The starting design is a nanobody against transcription elongation factor GreA from Katanobacteria.

Target: MYIKDKNEKVMLTKEGLEELKRELQELIDVKRPEVVTKISVARDMGDLSENAAYVSARDQQAFIEGRISELEDIIKKAVVSTGVSSGGIVSVGSKIRVHVDGGEEEYIVVGAPEADPKEGKISHESPLGNALVGKKVGDKVEIEAPMGKLVYTILSVS

Starting binder: QVQLVESGGGLVQAGGSLRLSCTASGRTFDTYAMAWFRQAPGKERDRVSAISWSGGSTWYHDSVKGRFTISRDNAKNTVYLQMNSLKPEDTAVYYCAALDRLTSASGDSFDYWGQGTQVTVSS

The predicted pose of the binder on its target:
Amino acid sequence: MYIKDKNEKVMLTKEGLEELKRELQELIDVKRPEVVTKISVARDMGDLSENAAYVSARDQQAFIEGRISELEDIIKKAVVSTGVSSGGIVSVGSKIRVHVDGGEEEYIVVGAPEADPKEGKISHESPLGNALVGKKVGDKVEIEAPMGKLVYTILSVS
Amino acid sequence: QVQLVESGGGLVQAGGSLRLSCTASGRTFDTYAMAWFRQAPGKERDRVSAISWSGGSTWYHDSVKGRFTISRDNAKNTVYLQMNSLKPEDTAVYYCAALDRLTSASGDSFDYWGQGTQVTVSS
């Protein structure tokens, strides 16, 4: 294995890392054997059935193996953040409350693999997350948006 | 899923006015920044105006400043574009677009688009 990859760390929450490990285990223990069986069955069926079912099963296998490889790499490079750092500085794992666009909003800053905008989980690598990391209560950050610059004011960090 | 439907386009004489409407289906309209784009024949689609999810921030392309006003009514899931002092160069298909407040805007990459409404300004 080439040593360059160990300089690319992936920041995650503890909960995020455990969830990825569970996904990896399910892929290895359940999904991979299932697709191997589907391929074997499709191959045994012969001509036209084998073509359609076999191709579908091979595509599914490629997806599963790709995801396994990706998860193994993420977990290998993982650096776990425990959330709030000393002094109330925004980091991966922080829950923050902000003022923006005349209202208050709450986010959790997470690693890129954990991002889920519908759940208020923003990646520390997104423009907003990147601007917020390292900031503290009272700080303001500006983000380019379609309507111009939006100003976020940090109200709390926990 | 959000579906966007534009209306209010048509033919109007130079100097005239039109009001475009865009009604969104689905929930959580108040989580979307909204924008109007336009595309004239043979040209790329350009952003005309944008408005934040609360309506507190707006943006206008220089070519329409002072003539166009964007607004929204979150209770009606609708965004408007009031177009005054229309010129022949405003002739285009106008599109409504929506972007979730937490999705990073990358230029003109919006999540949802309407099918467009034609505005034609004659001399």

Numbering is sequential along each chain, with no antibody scheme. All structures and binding effects here are computed, not measured, and may be mistaken.

The binder's R47, A50, S57, W59, L99 and F110 gather around the target's P146–M147 loop. In CDR2, S52 and S54 hydrogen-bond to target D101, and W53 lies against target V100, D101 and L150. In CDR3, R101 forms a salt bridge with target E105, L102 rests on target Y107 and its surroundings, and S104 meets target P127.

Round 1 tries L99→I/D111→E in CDR3. L99 rests on target P146, while D111 has no lasting contact. The pair is likely an improvement and is carried forward. I99 only grazes P146, and E111 just reaches target K118. The pose shifts: binder A33 meets target M147 and binder A105 meets target Y107, while R47 and A50 stop packing against P146. The gain may come from this reseating more than from either side chain.

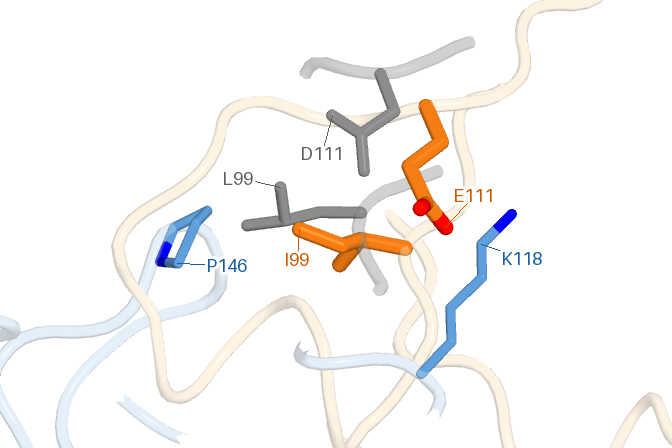
L99→I/D111→E with target K118 and P146; in close-ups, old side chains are gray, new ones orange and target residues blue. Each close-up shows one of several predicted models, with close polar atoms joined by dashes; the description keeps to bonds found in a majority of the models.

Round 2 tries S52→N/S104→I. S52 hydrogen-bonds to target D101, and S104 now skims target A145, P146 and L150. Relative to the best design so far, this makes a poorer predicted binder. N52 keeps the bond and I104 settles on P146, but binder W53 loses target V100 and its backbone bond to D101. Extra bulk at 52 may disturb its neighbour.

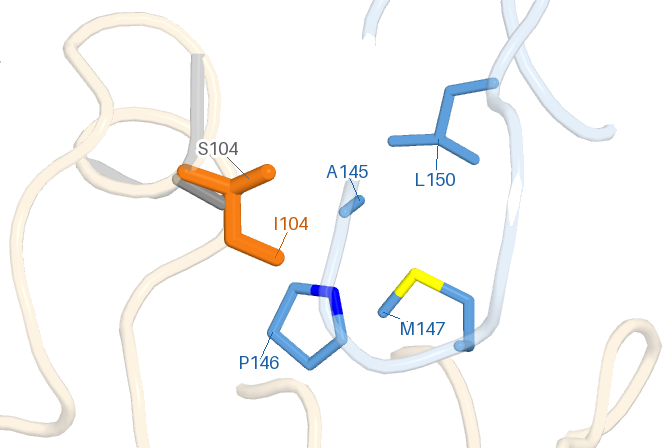
S104→I with target A145, P146, M147 and L150.

Round 3 tries G55→N/R101→Y/A105→T. G55 brushes target D101, R101 pairs with target E105, and A105 sits against target Y107 and L128, bonding backbone to backbone with the latter. The combination makes for a far worse predicted binder. No reliable pose emerges. Tyrosine cannot form the salt bridge and threonine may crowd the backbone bond, but the causes cannot be separated.

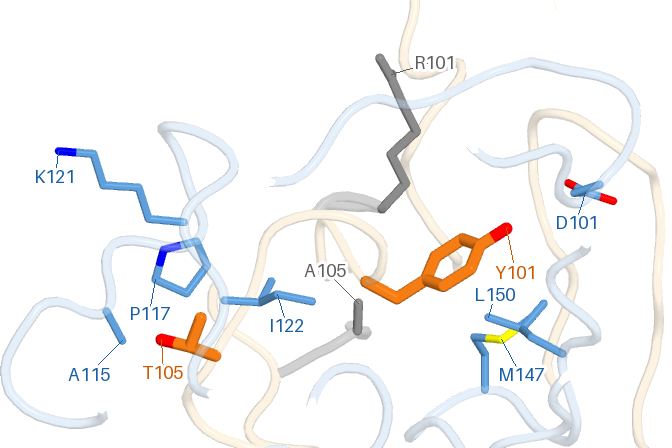
R101→Y/A105→T laid onto the earlier pose, with target residues including D101, P117, I122 and M147.

Round 4 tries S57→G/R101→S. S57 lightly touches target D101, and R101 holds the salt bridge to target E105. These replacements seem to hurt predicted binding severely. The binder cannot be placed with confidence. Serine is short and uncharged, so the lost bridge is a likely cause, though glycine may also loosen CDR2.

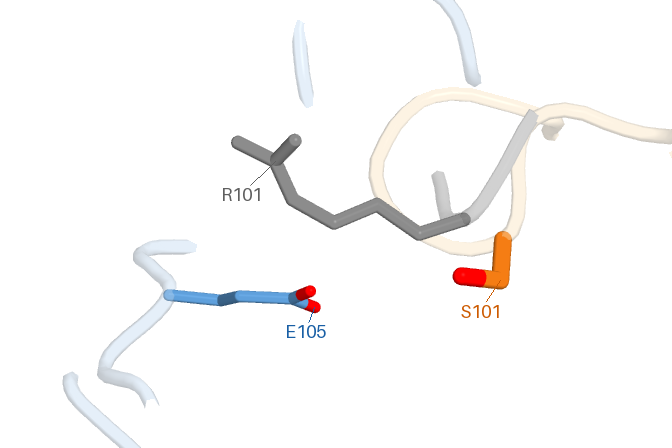
R101→S laid onto the earlier pose, with target E105.

Round 5 tries S54→L/S106→N. S54 bonds to target D101 through both backbone and side chain, and S106 rests on target P117. The variant is expected to bind about as well as the best design so far and is not kept. L54 retains the backbone bond and trades the hydroxyl's bonding for packing, while N106 adds a bond to the backbone of target S123. Gains and losses may cancel.

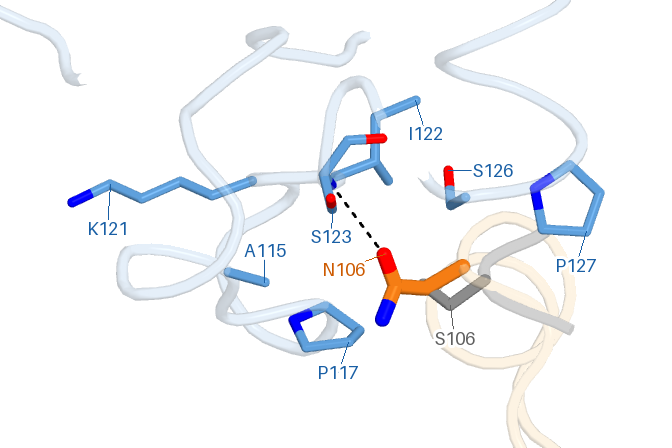
S106→N with target residues including P117, I122, S123 and P127.

Round 6 tries R101→Y/T103→N/G107→V. R101 pairs with target E105, T103 skims target P117 and K118, and G107 skims target P127. The set is likely a major setback. The pose moves: Y101 lies on target A145, P146 and L150, N103 bonds to the backbone of target K121 and S123, and V107 meets target P127 and E144. These contacts apparently cannot make up for the lost salt bridge and W53's lost bonds to target D101.

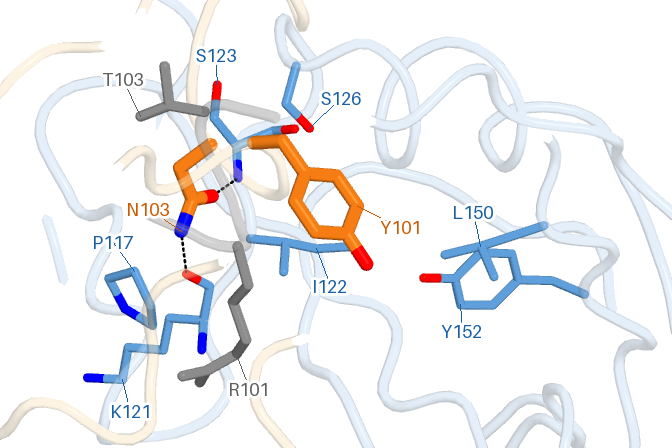
R101→Y/T103→N, with the old binder laid onto the new pose, and target residues including P117, K121, S123 and L150.

Round 7 tries I99→N/T103→I/A105→V. I99 grazes target P146, T103 grazes target P117 and K118, and A105 is tucked against target Y107 and L128. The result is a far poorer predicted binder than the best design so far. No dependable pose is found. A branched side chain at 105 is again a suspect, as is the loss of hydrophobic character at 99.

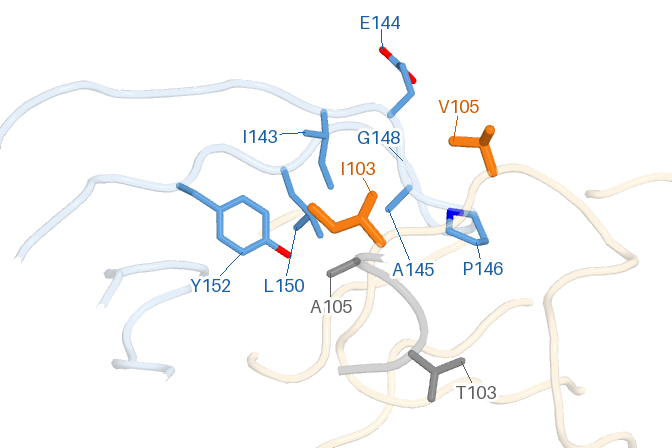
A105→V/T103→I laid onto the earlier pose, with target residues including I143, A145, P146 and Y152.

Round 8 tries R101→K/T103→V. R101 forms the bridge to target E105, and T103 has only glancing contact with target P117 and K118. This makes for a better predicted binder, and both replacements are kept. K101 preserves the bridge, and V103 rests against K118. Swapping a hydroxyl for a methyl plausibly suits the hydrocarbon stem of that lysine, though neither replacement is tested alone.

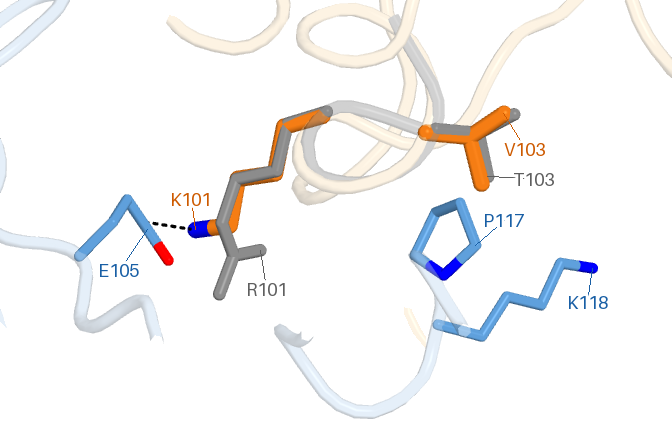
R101→K/T103→V with target E105, P117 and K118.

Round 9 tries K101→S/F110→R/E111→Q. K101 pairs with target E105, F110 covers target P146 and M147, and E111 now forms a salt bridge with target K118. The changes appear very harmful to predicted binding. No credible pose remains. They remove the charge pairing at both sites and put a charge beside a nonpolar patch, any of which could be costly.

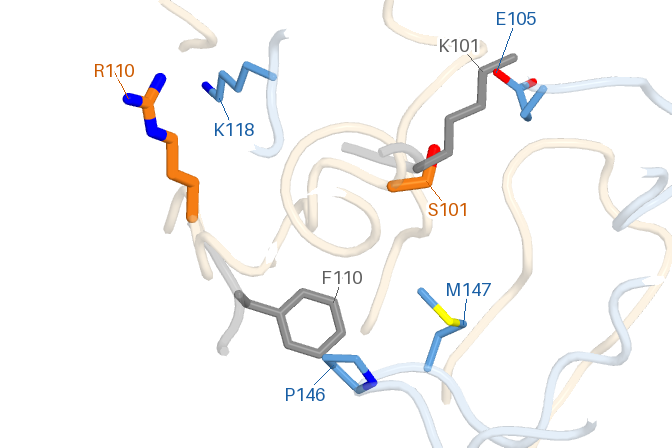
F110→R/K101→S laid onto the earlier pose, with target E105, K118, P146 and M147.

Round 10 tries S52→L/S106→G. S52 bonds to target D101, and S106 leans on target P117. The variant is predicted to bind less tightly than the best design so far. L52 presses on target D101, M147 and L150 but cannot make the side-chain bond, and G106 leaves P117, only brushing target P127. Either loss could outweigh the added packing.

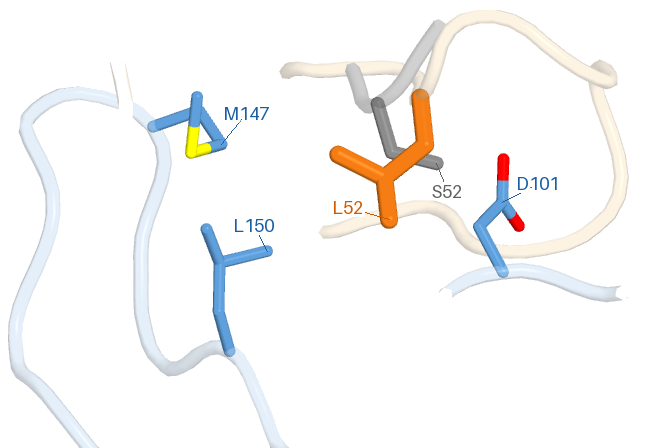
S52→L with target D101, M147 and L150.

Round 11 tries L102→D/D108→E. L102 lies against target Y107 and K118, and D108 grazes target P146. The pair is likely a wash and is not kept. D102 touches and hydrogen-bonds to Y107, perhaps offsetting its closeness to the like-charged target E105. E108 remains peripheral. Position 102 evidently need not be hydrophobic.

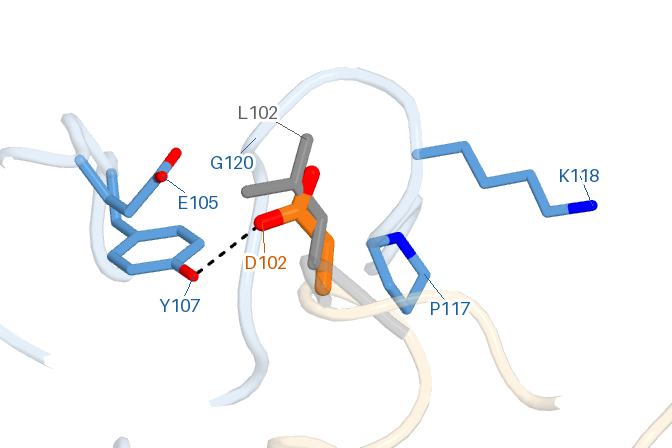
L102→D with target E105, Y107, P117, K118 and G120.

Round 12 tries V103→S/F110→V. V103 rests on target K118, and F110 on target P146 and M147. Compared with the best design so far, this gives a much poorer predicted binder. Neither new residue holds a contact, and binder A105 loses target Y107 and its backbone bond to target L128. The smaller side chains probably leave CDR3 undersupported.

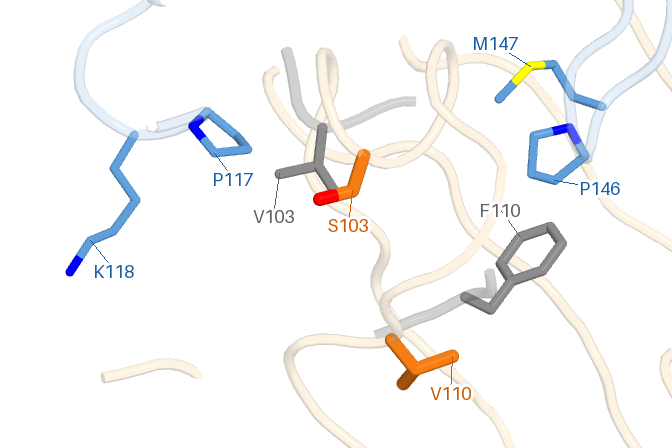
F110→V/V103→S with target P117, K118, P146 and M147.

Round 13 tries D108→E/S109→N. D108 skims target P146, and S109 has no persistent contact. The pair leaves predicted binding essentially unchanged and is not kept. Both new residues merely brush P146, as fits positions at the rim of the interface.

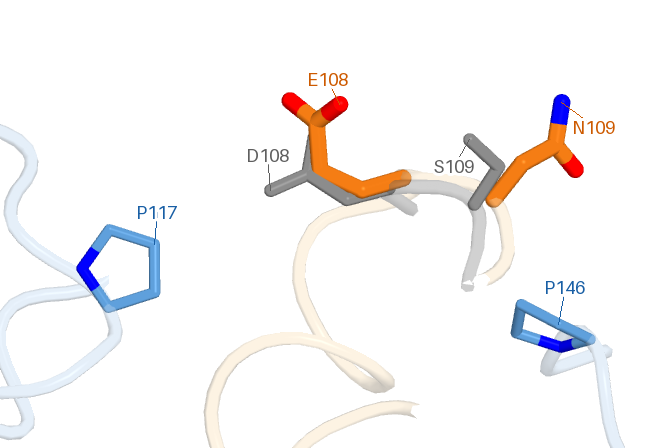
D108→E/S109→N with target P117 and P146.

Round 14 tries L102→F/A105→T/Y112→N. L102 touches target Y107 and K118, A105 sits at target Y107 and L128, and Y112 grazes K118. The set seems to hurt predicted binding badly. In a shifted pose, F102 meets target Y107, P117 and I122, N112 makes no stable contact, and T105 leaves L128 to skim target E144–P146. Binder K101 also stops packing on target E105. Threonine may not fit where alanine did.

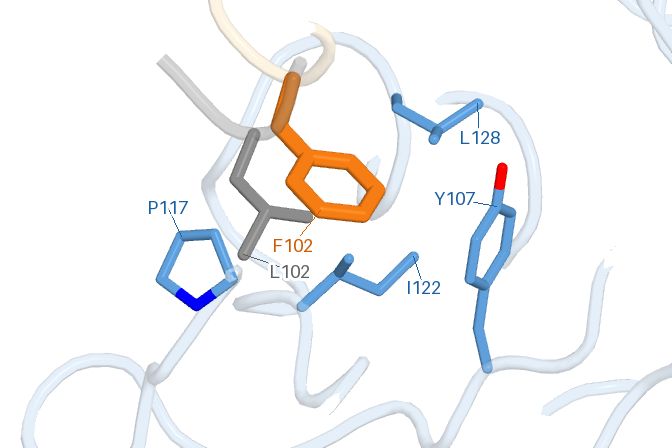
L102→F, with the old binder laid onto the new pose, and target Y107, P117, I122 and L128.

Round 15 tries L102→F/S104→L/S106→A. L102 touches target Y107 and K118, S104 now touches target M147, and S106 target P117. The variant is predicted to bind more tightly than the best design so far and takes its place. F102 stays on Y107, A106 stays on P117, and L104 spreads across target A145, P146 and M147, while binder R47 and A50 return to P146. Fuller nonpolar coverage of that loop is a plausible reason, though the credit is shared. Phenylalanine at 102 is therefore unlikely to explain the previous round by itself.

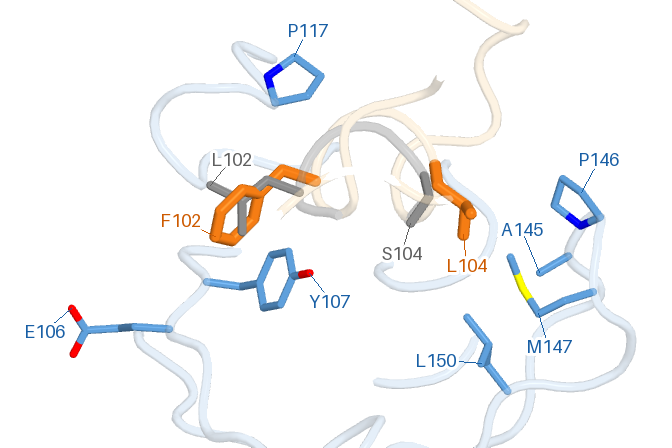
L102→F/S104→L with target residues including Y107, A145, P146 and M147.

Round 16 tries S52→F/W53→P. S52 bonds to target D101 and touches target M147, while W53 bonds to D101 and covers target V100 and L150. The pair is likely a severe setback. No trustworthy pose results. Phenylalanine has no hydroxyl to offer, and proline removes the broad indole and constrains the backbone, probably dismantling CDR2's hold.

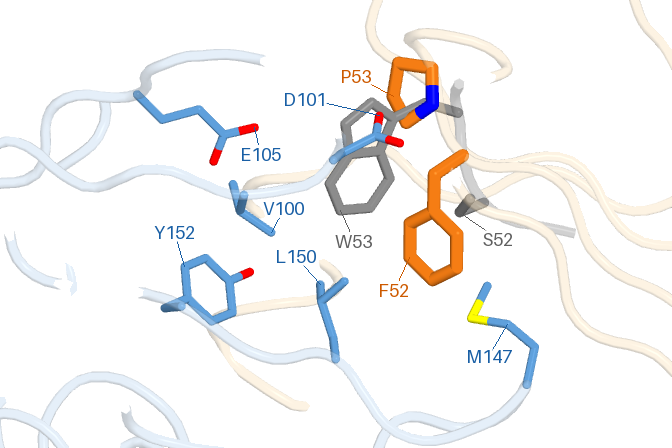
S52→F/W53→P laid onto the earlier pose, with target residues including V100, D101, M147 and L150.

Round 17 tries S52→Q/F102→W. S52 sits between target D101 and M147, and F102 lies on target Y107. Relative to the best design so far, the predicted binding is far poorer. The pose becomes uncertain. Both side chains grow, so crowding at either site is possible, and position 52 has again been enlarged without benefit.

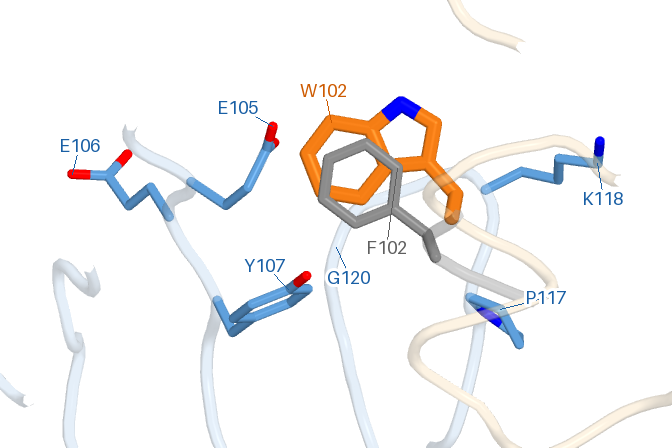
F102→W laid onto the earlier pose, with target residues including E105, Y107, P117 and K118.

Round 18 tries F102→L/A105→L. F102 rests on target Y107, and A105 touches target Y107 and L128, with its backbone bonded to L128. This makes for a worse predicted binder. L102 reaches target Y107, P117 and K118. L105 keeps its packing and adds target Y152, but the backbone bond disappears. Leucine served at 102 in earlier designs, so suspicion falls mainly on 105, where bulk may hold the backbones apart.

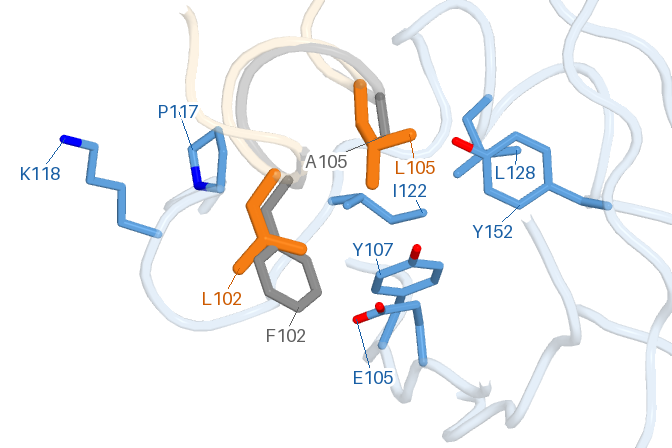
A105→L/F102→L with target residues including Y107, P117, L128 and Y152.

The best design overall comes from round 15 and carries L99→I/R101→K/L102→F/T103→V/S104→L/S106→A/D111→E, all in CDR3. It is predicted to bind far better than the start, with a confidently modelled interface.

Final binder: QVQLVESGGGLVQAGGSLRLSCTASGRTFDTYAMAWFRQAPGKERDRVSAISWSGGSTWYHDSVKGRFTISRDNAKNTVYLQMNSLKPEDTAVYYCAAIDKFVLAAGDSFEYWGQGTQVTVSS

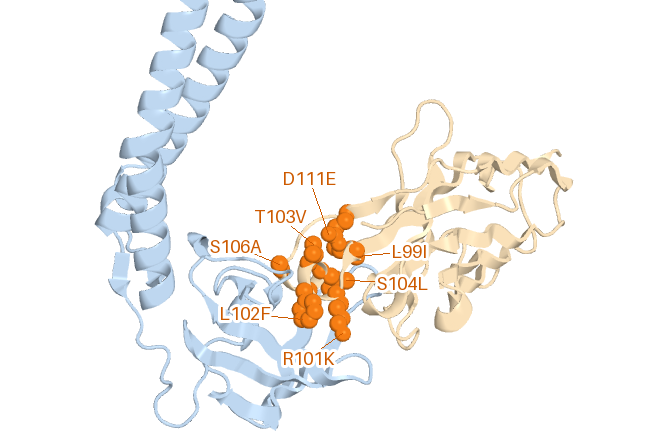
The whole final complex, with the target pale blue, the binder pale orange and side chains that differ from the start as orange spheres.

The predictions favor a binder that combines nonpolar coverage with well-placed polar anchors, although replacements always came in groups and each preference is an inference. The target's A145–M147 loop is best covered by hydrophobic side chains such as binder L104 and F110, supported by R47, A50 and W59. Target D101 suits a small hydrogen-bonding serine at binder 52, beside W53 lying over target V100 and L150. Target E105 calls for lysine or arginine at binder 101, and target K118 suits valine at 103 and glutamate at 111. Alanine at binder 105 fits against target Y107 and allows the backbone bond to target L128. Binder 102 accepts phenylalanine, leucine or aspartate against Y107, and 54, 106, 108 and 109 show some latitude.

The predictions argue against removing the positive charge at binder 101, enlarging 52 or 105, or giving up the aromatic rings at 53 and 110. Added contacts generally do not pay when they come at the cost of one of these anchors.